Side-chain swaps in an antibody Fv designed against a Penicillium EthD domain-containing protein

The starting design was an antibody Fv modelled against helical stretches of an EthD domain-containing protein from Penicillium. All structures and changes in binding described here came from computation, not experiment.

Target sequence: MPEAKKLVRVTVVLYRNPALTEDEFHRYWSEVHGPLVRGWLARHGIVKYTQNHTPSKLRQIMSQMNWQNDAVNFDDADGTGEVWMESLESFGAATKDPYYIEKVVPDEKYLLDVSRIRMSIGYEEHHVEEGMVRES

Starting Fv: VH: QVQLVQSGAEVKKPGASVKVSCKASGYTDFRSVIHWVRQAPGQGLEYMGWISLYSDQTNYAQKFQGRVTMTRDTSISTVYMEVRRLRSDDTAVYYCATLFFHGHVWGQGTLVTVSS VL: DIVMTQSPSSLSASVGDRVTITCRASQNIDIALHWYQHEPGKAPKLLIYATSFRKGGVTSRFSGSGSGTDFTLTISTLQPEDFATYYCLQDLESTDTFGGGTKVDIK

Residues are numbered sequentially along each chain, with H: marking the heavy chain, L: the light chain and no prefix the target. The heavy chain mainly covered the stretch from P98 to Y110. H:V33, H:H35 and H:W50 gathered around E102, H:F100 lay against P106, D107 and Y110, and H:H102 bridged Y110 and Y28. The light chain covered E31, V32 and P35, and formed salt bridges from L:D30 to R38 and from L:D91 to K103. Each variant was compared with the baseline, the best design up to that point.

The swap H:H102P, in CDR-H3, underperformed in silico. The histidine had hydrogen-bonded to Y28 and packed against both Y28 and Y110, whereas proline kept only Y110. Proline has no polar side-chain group, so losing the link to Y28 probably outweighed a new contact between H:F101 and V32.

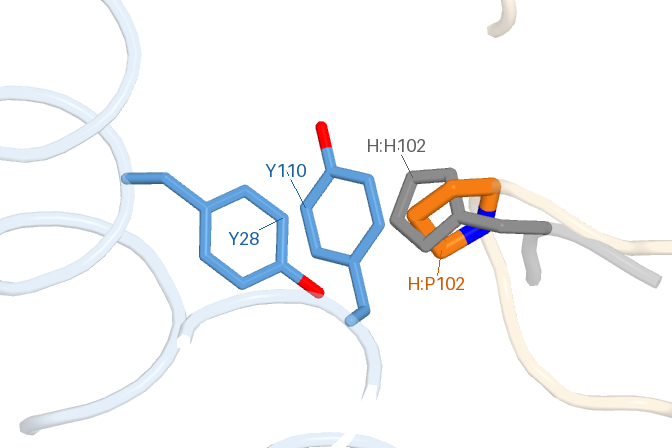
H:H102P is shown with Y28 and Y110, with the old side chain in gray, the new one in orange and target residues in blue. Here and below, any dashes link polar atoms that lie close in one sampled model; only those that persist from model to model count as bonds in the text.

L:F53Y, in CDR-L2, made the design less likely to bind, by the model. The phenylalanine had rested on E31 and V32. Tyrosine hydrogen-bonded to E31 but no longer packed against it, and L:Y49 lost V32. The added bond apparently did not repay the lost packing.

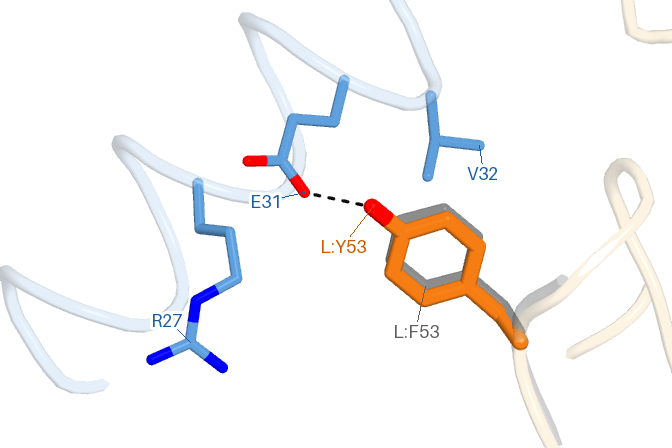
L:F53Y is shown with R27, E31 and V32.

With L:A32L, in CDR-L1, the design outperformed the baseline in silico. Alanine had made no lasting contact, while the longer leucine reached L36, plausibly filling a hydrophobic gap. Elsewhere, H:F30 met Y110, L:S94 hydrogen-bonded to E102, and H:R31 came near the similarly charged K109. This variant became the baseline.

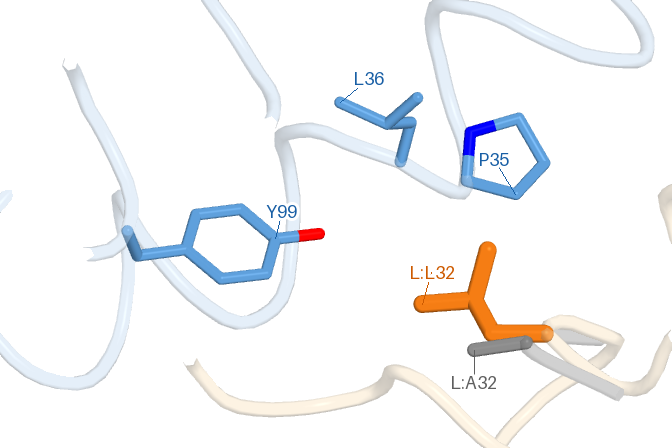
L:A32L is shown with P35, L36 and Y99.

H:F30Y, in CDR-H1, was less likely to bind, by the model. Both rings packed against K109 and Y110, so the hydroxyl added no contact. H:R31 moved away from K109 and H:H102 lost its hydrogen bond to Y28, suggesting that the cost arose away from the swapped residue.

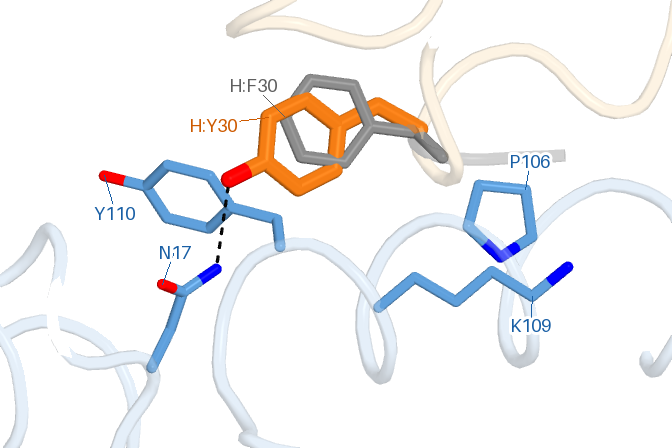
H:F30Y is shown with N17, P106, K109 and Y110.

The CDR-H2 swap H:L53R underperformed in silico. Neither leucine nor arginine held a contact with the target. Nearby, H:D29 gained a backbone hydrogen bond with K109 and H:R31 left that lysine, but these shifts offered no clear explanation.

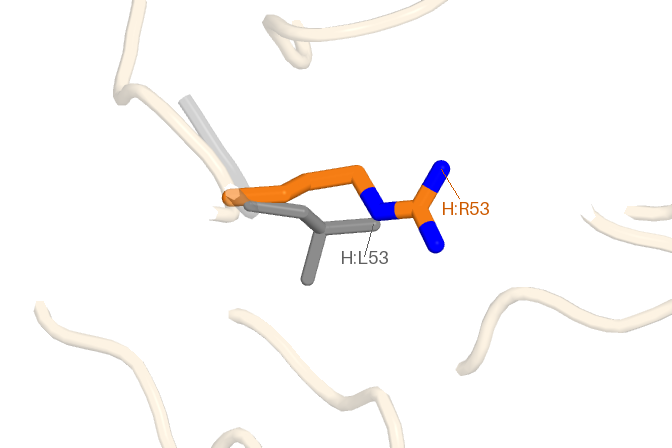
H:L53R is shown with no target residue close enough to be drawn.

In the framework, L:Y49L left the design less likely to bind, by the model. The tyrosine had packed on V32, whereas leucine only grazed Y28. L:F53 gained R27 and Y28, and H:F100 gained K103, while H:F30 lost K109 and Y110. The broad aromatic ring may have helped to seat the Fv in a way that leucine could not.

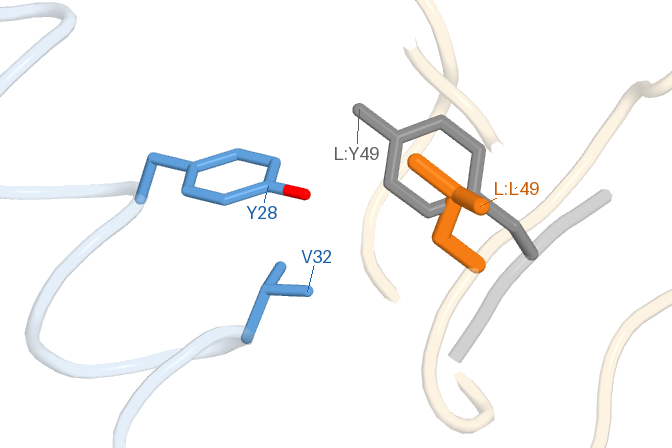
L:Y49L is shown with Y28 and V32.

A variant combining H:F100V, L:D30G and L:S94T underperformed by a wide margin in silico. In the baseline, H:F100 had covered P106, D107 and Y110, L:D30 had paired with R38, and L:S94 had touched P98 and hydrogen-bonded to E102. The variant could not be placed reliably on the target. Removing a large ring and a charge could each have been costly, but no single swap could be blamed.

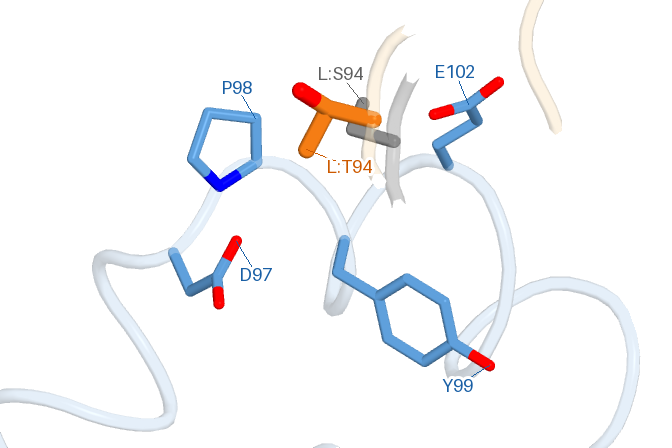
L:S94T is shown with D97, P98, Y99 and E102.

H:F101H, in CDR-H3, was about as likely to bind as the baseline, by the model, and was not kept. The phenylalanine had only brushed Y28 and V32. The new histidine hydrogen-bonded to Y28 while H:H102 stopped doing so, which suggested that one bond had simply replaced the other.

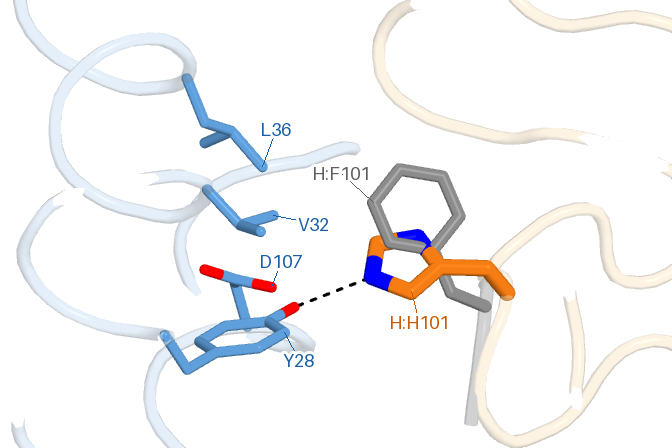
H:F101H is shown with Y28, V32, L36 and D107.

After L:D96Y, in CDR-L3, the design was far less likely to bind, by the model. The aspartate had formed a salt bridge with K103 while lying near the similarly charged E102. Tyrosine gave up the bridge but packed against E102 and hydrogen-bonded to it. Around the edges, H:D29 gained K109, H:Q57 gained P98 and L:E93 gained R43, while H:F30 lost K109 and Y110. Such scattered changes suggested that the bulky ring had shifted the whole Fv.

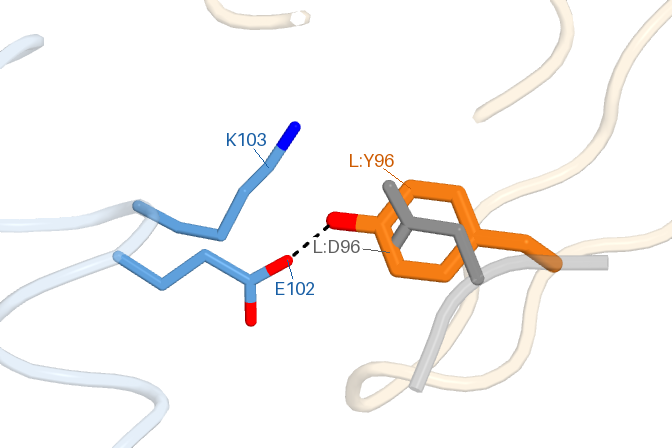
L:D96Y is shown with E102 and K103.

H:F30W underperformed the baseline in silico. Phenylalanine had lain against K109 and Y110, but tryptophan found no stable contact, and H:R31 drew away from K109. In these surroundings the larger ring seemed unable to settle on the target.

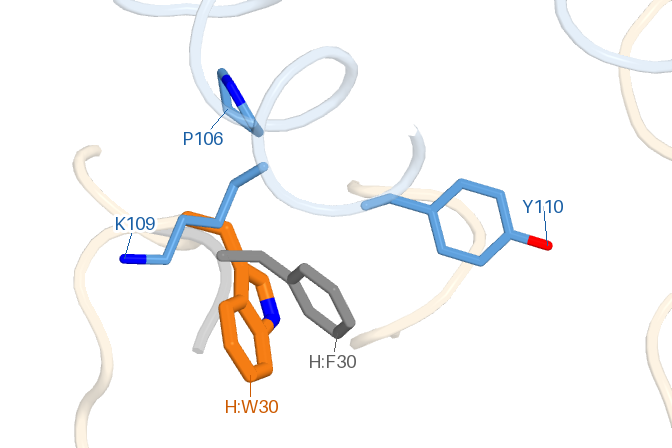
H:F30W is shown with P106, K109 and Y110.

The CDR-L3 swap L:L92Y was more likely to bind, by the model. Leucine had scarcely reached R43 and Y99, whereas tyrosine packed on G39 and made a backbone hydrogen bond with R43. Glycine leaves an open patch on a helix, which a flat ring may cover well. The gain came despite the loss of the salt bridge between L:D96 and K103, so that bridge appeared dispensable. The swap joined L:A32L in the baseline.

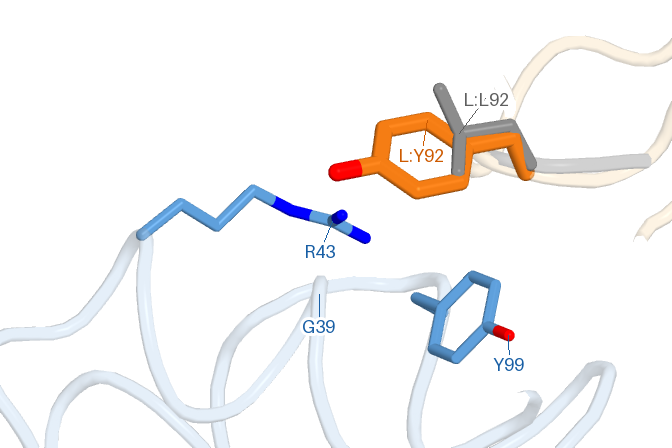
L:L92Y is shown with G39, R43 and Y99.

H:S52Y, in CDR-H2, performed on a par with the baseline in silico and was set aside. Serine had made only glancing contact with I101, and tyrosine packed against it. H:F30 meanwhile lost K109 and Y110, so the changes may have cancelled.

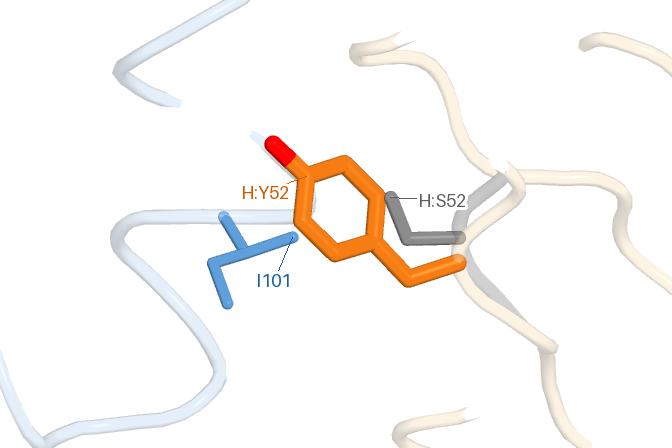
H:S52Y is shown with I101.

Repeated on the updated baseline, H:H102P again underperformed in silico. Proline kept Y110 but lost the packing and hydrogen bond to Y28, and this time H:F30 also left K109 and Y110. The recurrence supported a role for the histidine in holding Y28.

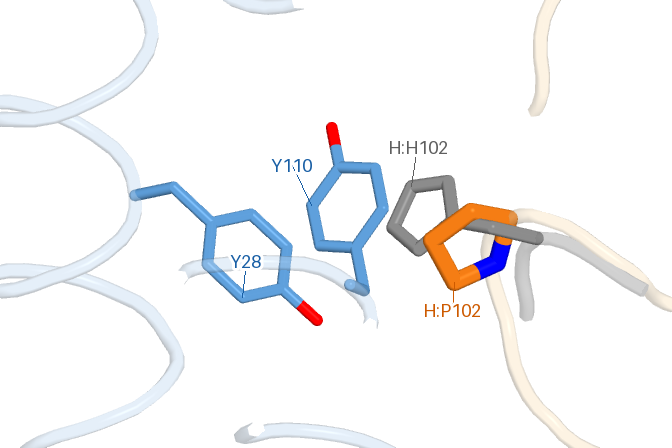
H:H102P is shown with Y28 and Y110.

With H:W50I, in CDR-H2, the design became much less likely to bind, by the model. Tryptophan had spanned P98, I101 and E102 and hydrogen-bonded to E102. Isoleucine, smaller and lacking the indole NH, kept only the packing on E102. H:H35 lost E102 and H:F30 lost Y110, although L:D96 regained K103. The tryptophan probably anchored this region through both its breadth and its hydrogen bond.

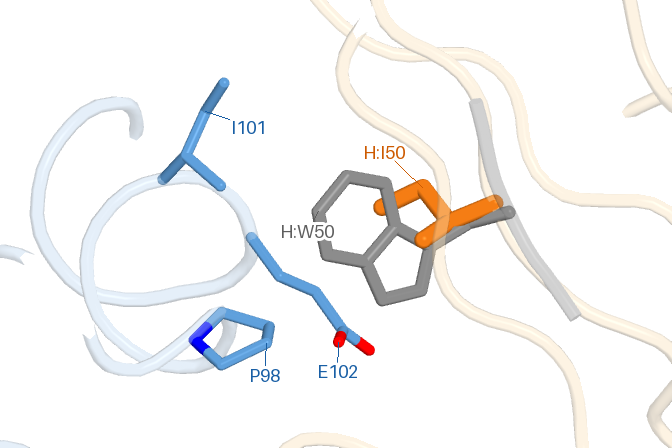
H:W50I is shown with P98, I101 and E102.

H:F30W, now in the presence of L:L92Y, matched the baseline in silico and was not adopted. This time tryptophan packed against K109 and Y110 just as phenylalanine had. Its fit thus seemed to depend on the rest of the design, and the extra bulk brought no evident benefit.

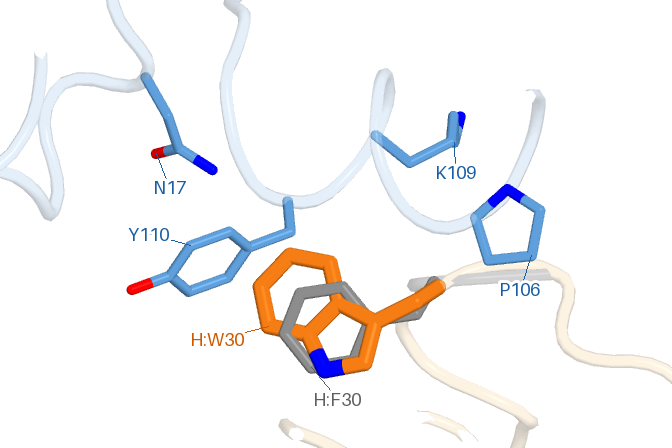
H:F30W is shown with N17, P106, K109 and Y110.

L:D91E, in CDR-L3, was less likely to bind, by the model. Both acids packed against K103 and formed a salt bridge with it, and L:D96 even regained its own bridge. The contacts did not explain the result, though the longer, more flexible glutamate may have fitted less comfortably.

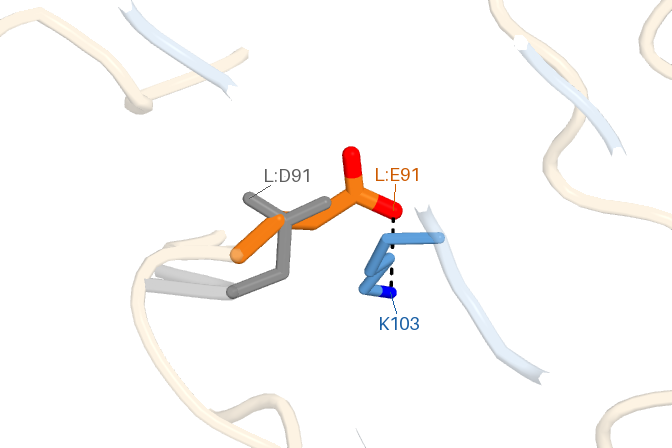
L:D91E is shown with K103.

Together, H:F30Y, H:R31N and L:F53H outperformed the baseline in silico. H:Y30 preserved the packing on K109 and Y110, while the neutral H:N31, which held no contact, removed a positive charge from beside K109. L:H53 hydrogen-bonded to E31 and, unlike the earlier tyrosine, still packed on both E31 and V32. H:S32 gained a hydrogen bond to the backbone of I101, L:Y49 gained Y28 and L:A50 gained V32, while H:V33 lost I101. Reduced repulsion and a better fit at E31 were plausible contributors, but neither was isolated, and H:F30Y alone had underperformed on an earlier baseline. All three swaps were kept.

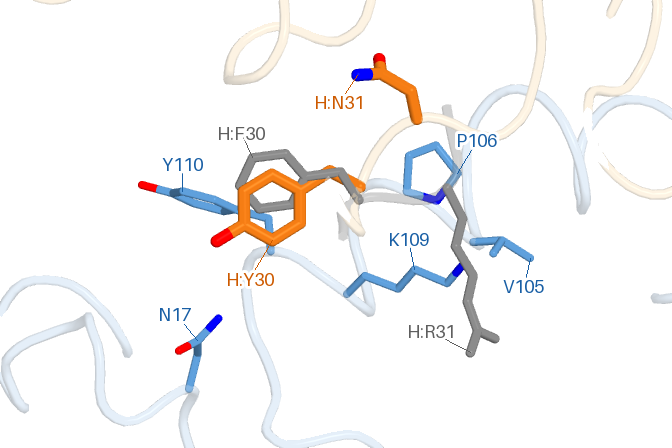
H:F30Y and H:R31N are shown with N17, V105, P106, K109 and Y110.

This variant was the best overall, carrying H:F30Y, H:R31N, L:A32L, L:F53H and L:L92Y. By the model, it was far more likely to bind than the starting design, and its interface was predicted with confidence.

Final Fv: VH: QVQLVQSGAEVKKPGASVKVSCKASGYTDYNSVIHWVRQAPGQGLEYMGWISLYSDQTNYAQKFQGRVTMTRDTSISTVYMEVRRLRSDDTAVYYCATLFFHGHVWGQGTLVTVSS VL: DIVMTQSPSSLSASVGDRVTITCRASQNIDILLHWYQHEPGKAPKLLIYATSHRKGGVTSRFSGSGSGTDFTLTISTLQPEDFATYYCLQDYESTDTFGGGTKVDIK

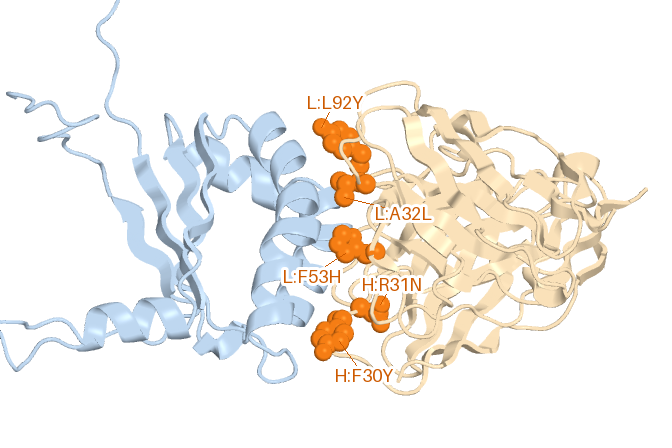
The final complex is shown with the target in pale blue, the binder in pale orange and the side chains that differ from the start as orange spheres.

Taken together, the predictions favored a binder that covered both helical stretches closely. They favored tryptophan at H:50 over P98 and E102, histidine at H:102 to bond with Y28, and an aromatic ring at L:49 over V32. Leucine at L:32 suited L36, tyrosine at L:92 suited G39 and R43, and the short aspartate at L:91 suited K103. The best design also retained H:F100 against P106, D107 and Y110, and L:D30 opposite R38, although neither was tested alone. Support for a neutral residue near K109 and a histidine beside E31 likewise came only from a combined variant.

The predictions argued against replacing H:W50 or L:Y49 with smaller aliphatic residues, placing proline at H:102 or arginine at H:53, lengthening L:D91, and putting a bulky ring at L:96. Larger rings at H:30 brought no gain on their own. An added hydrogen bond was not enough in itself, and the favored swaps generally extended the interface while leaving its central packing intact.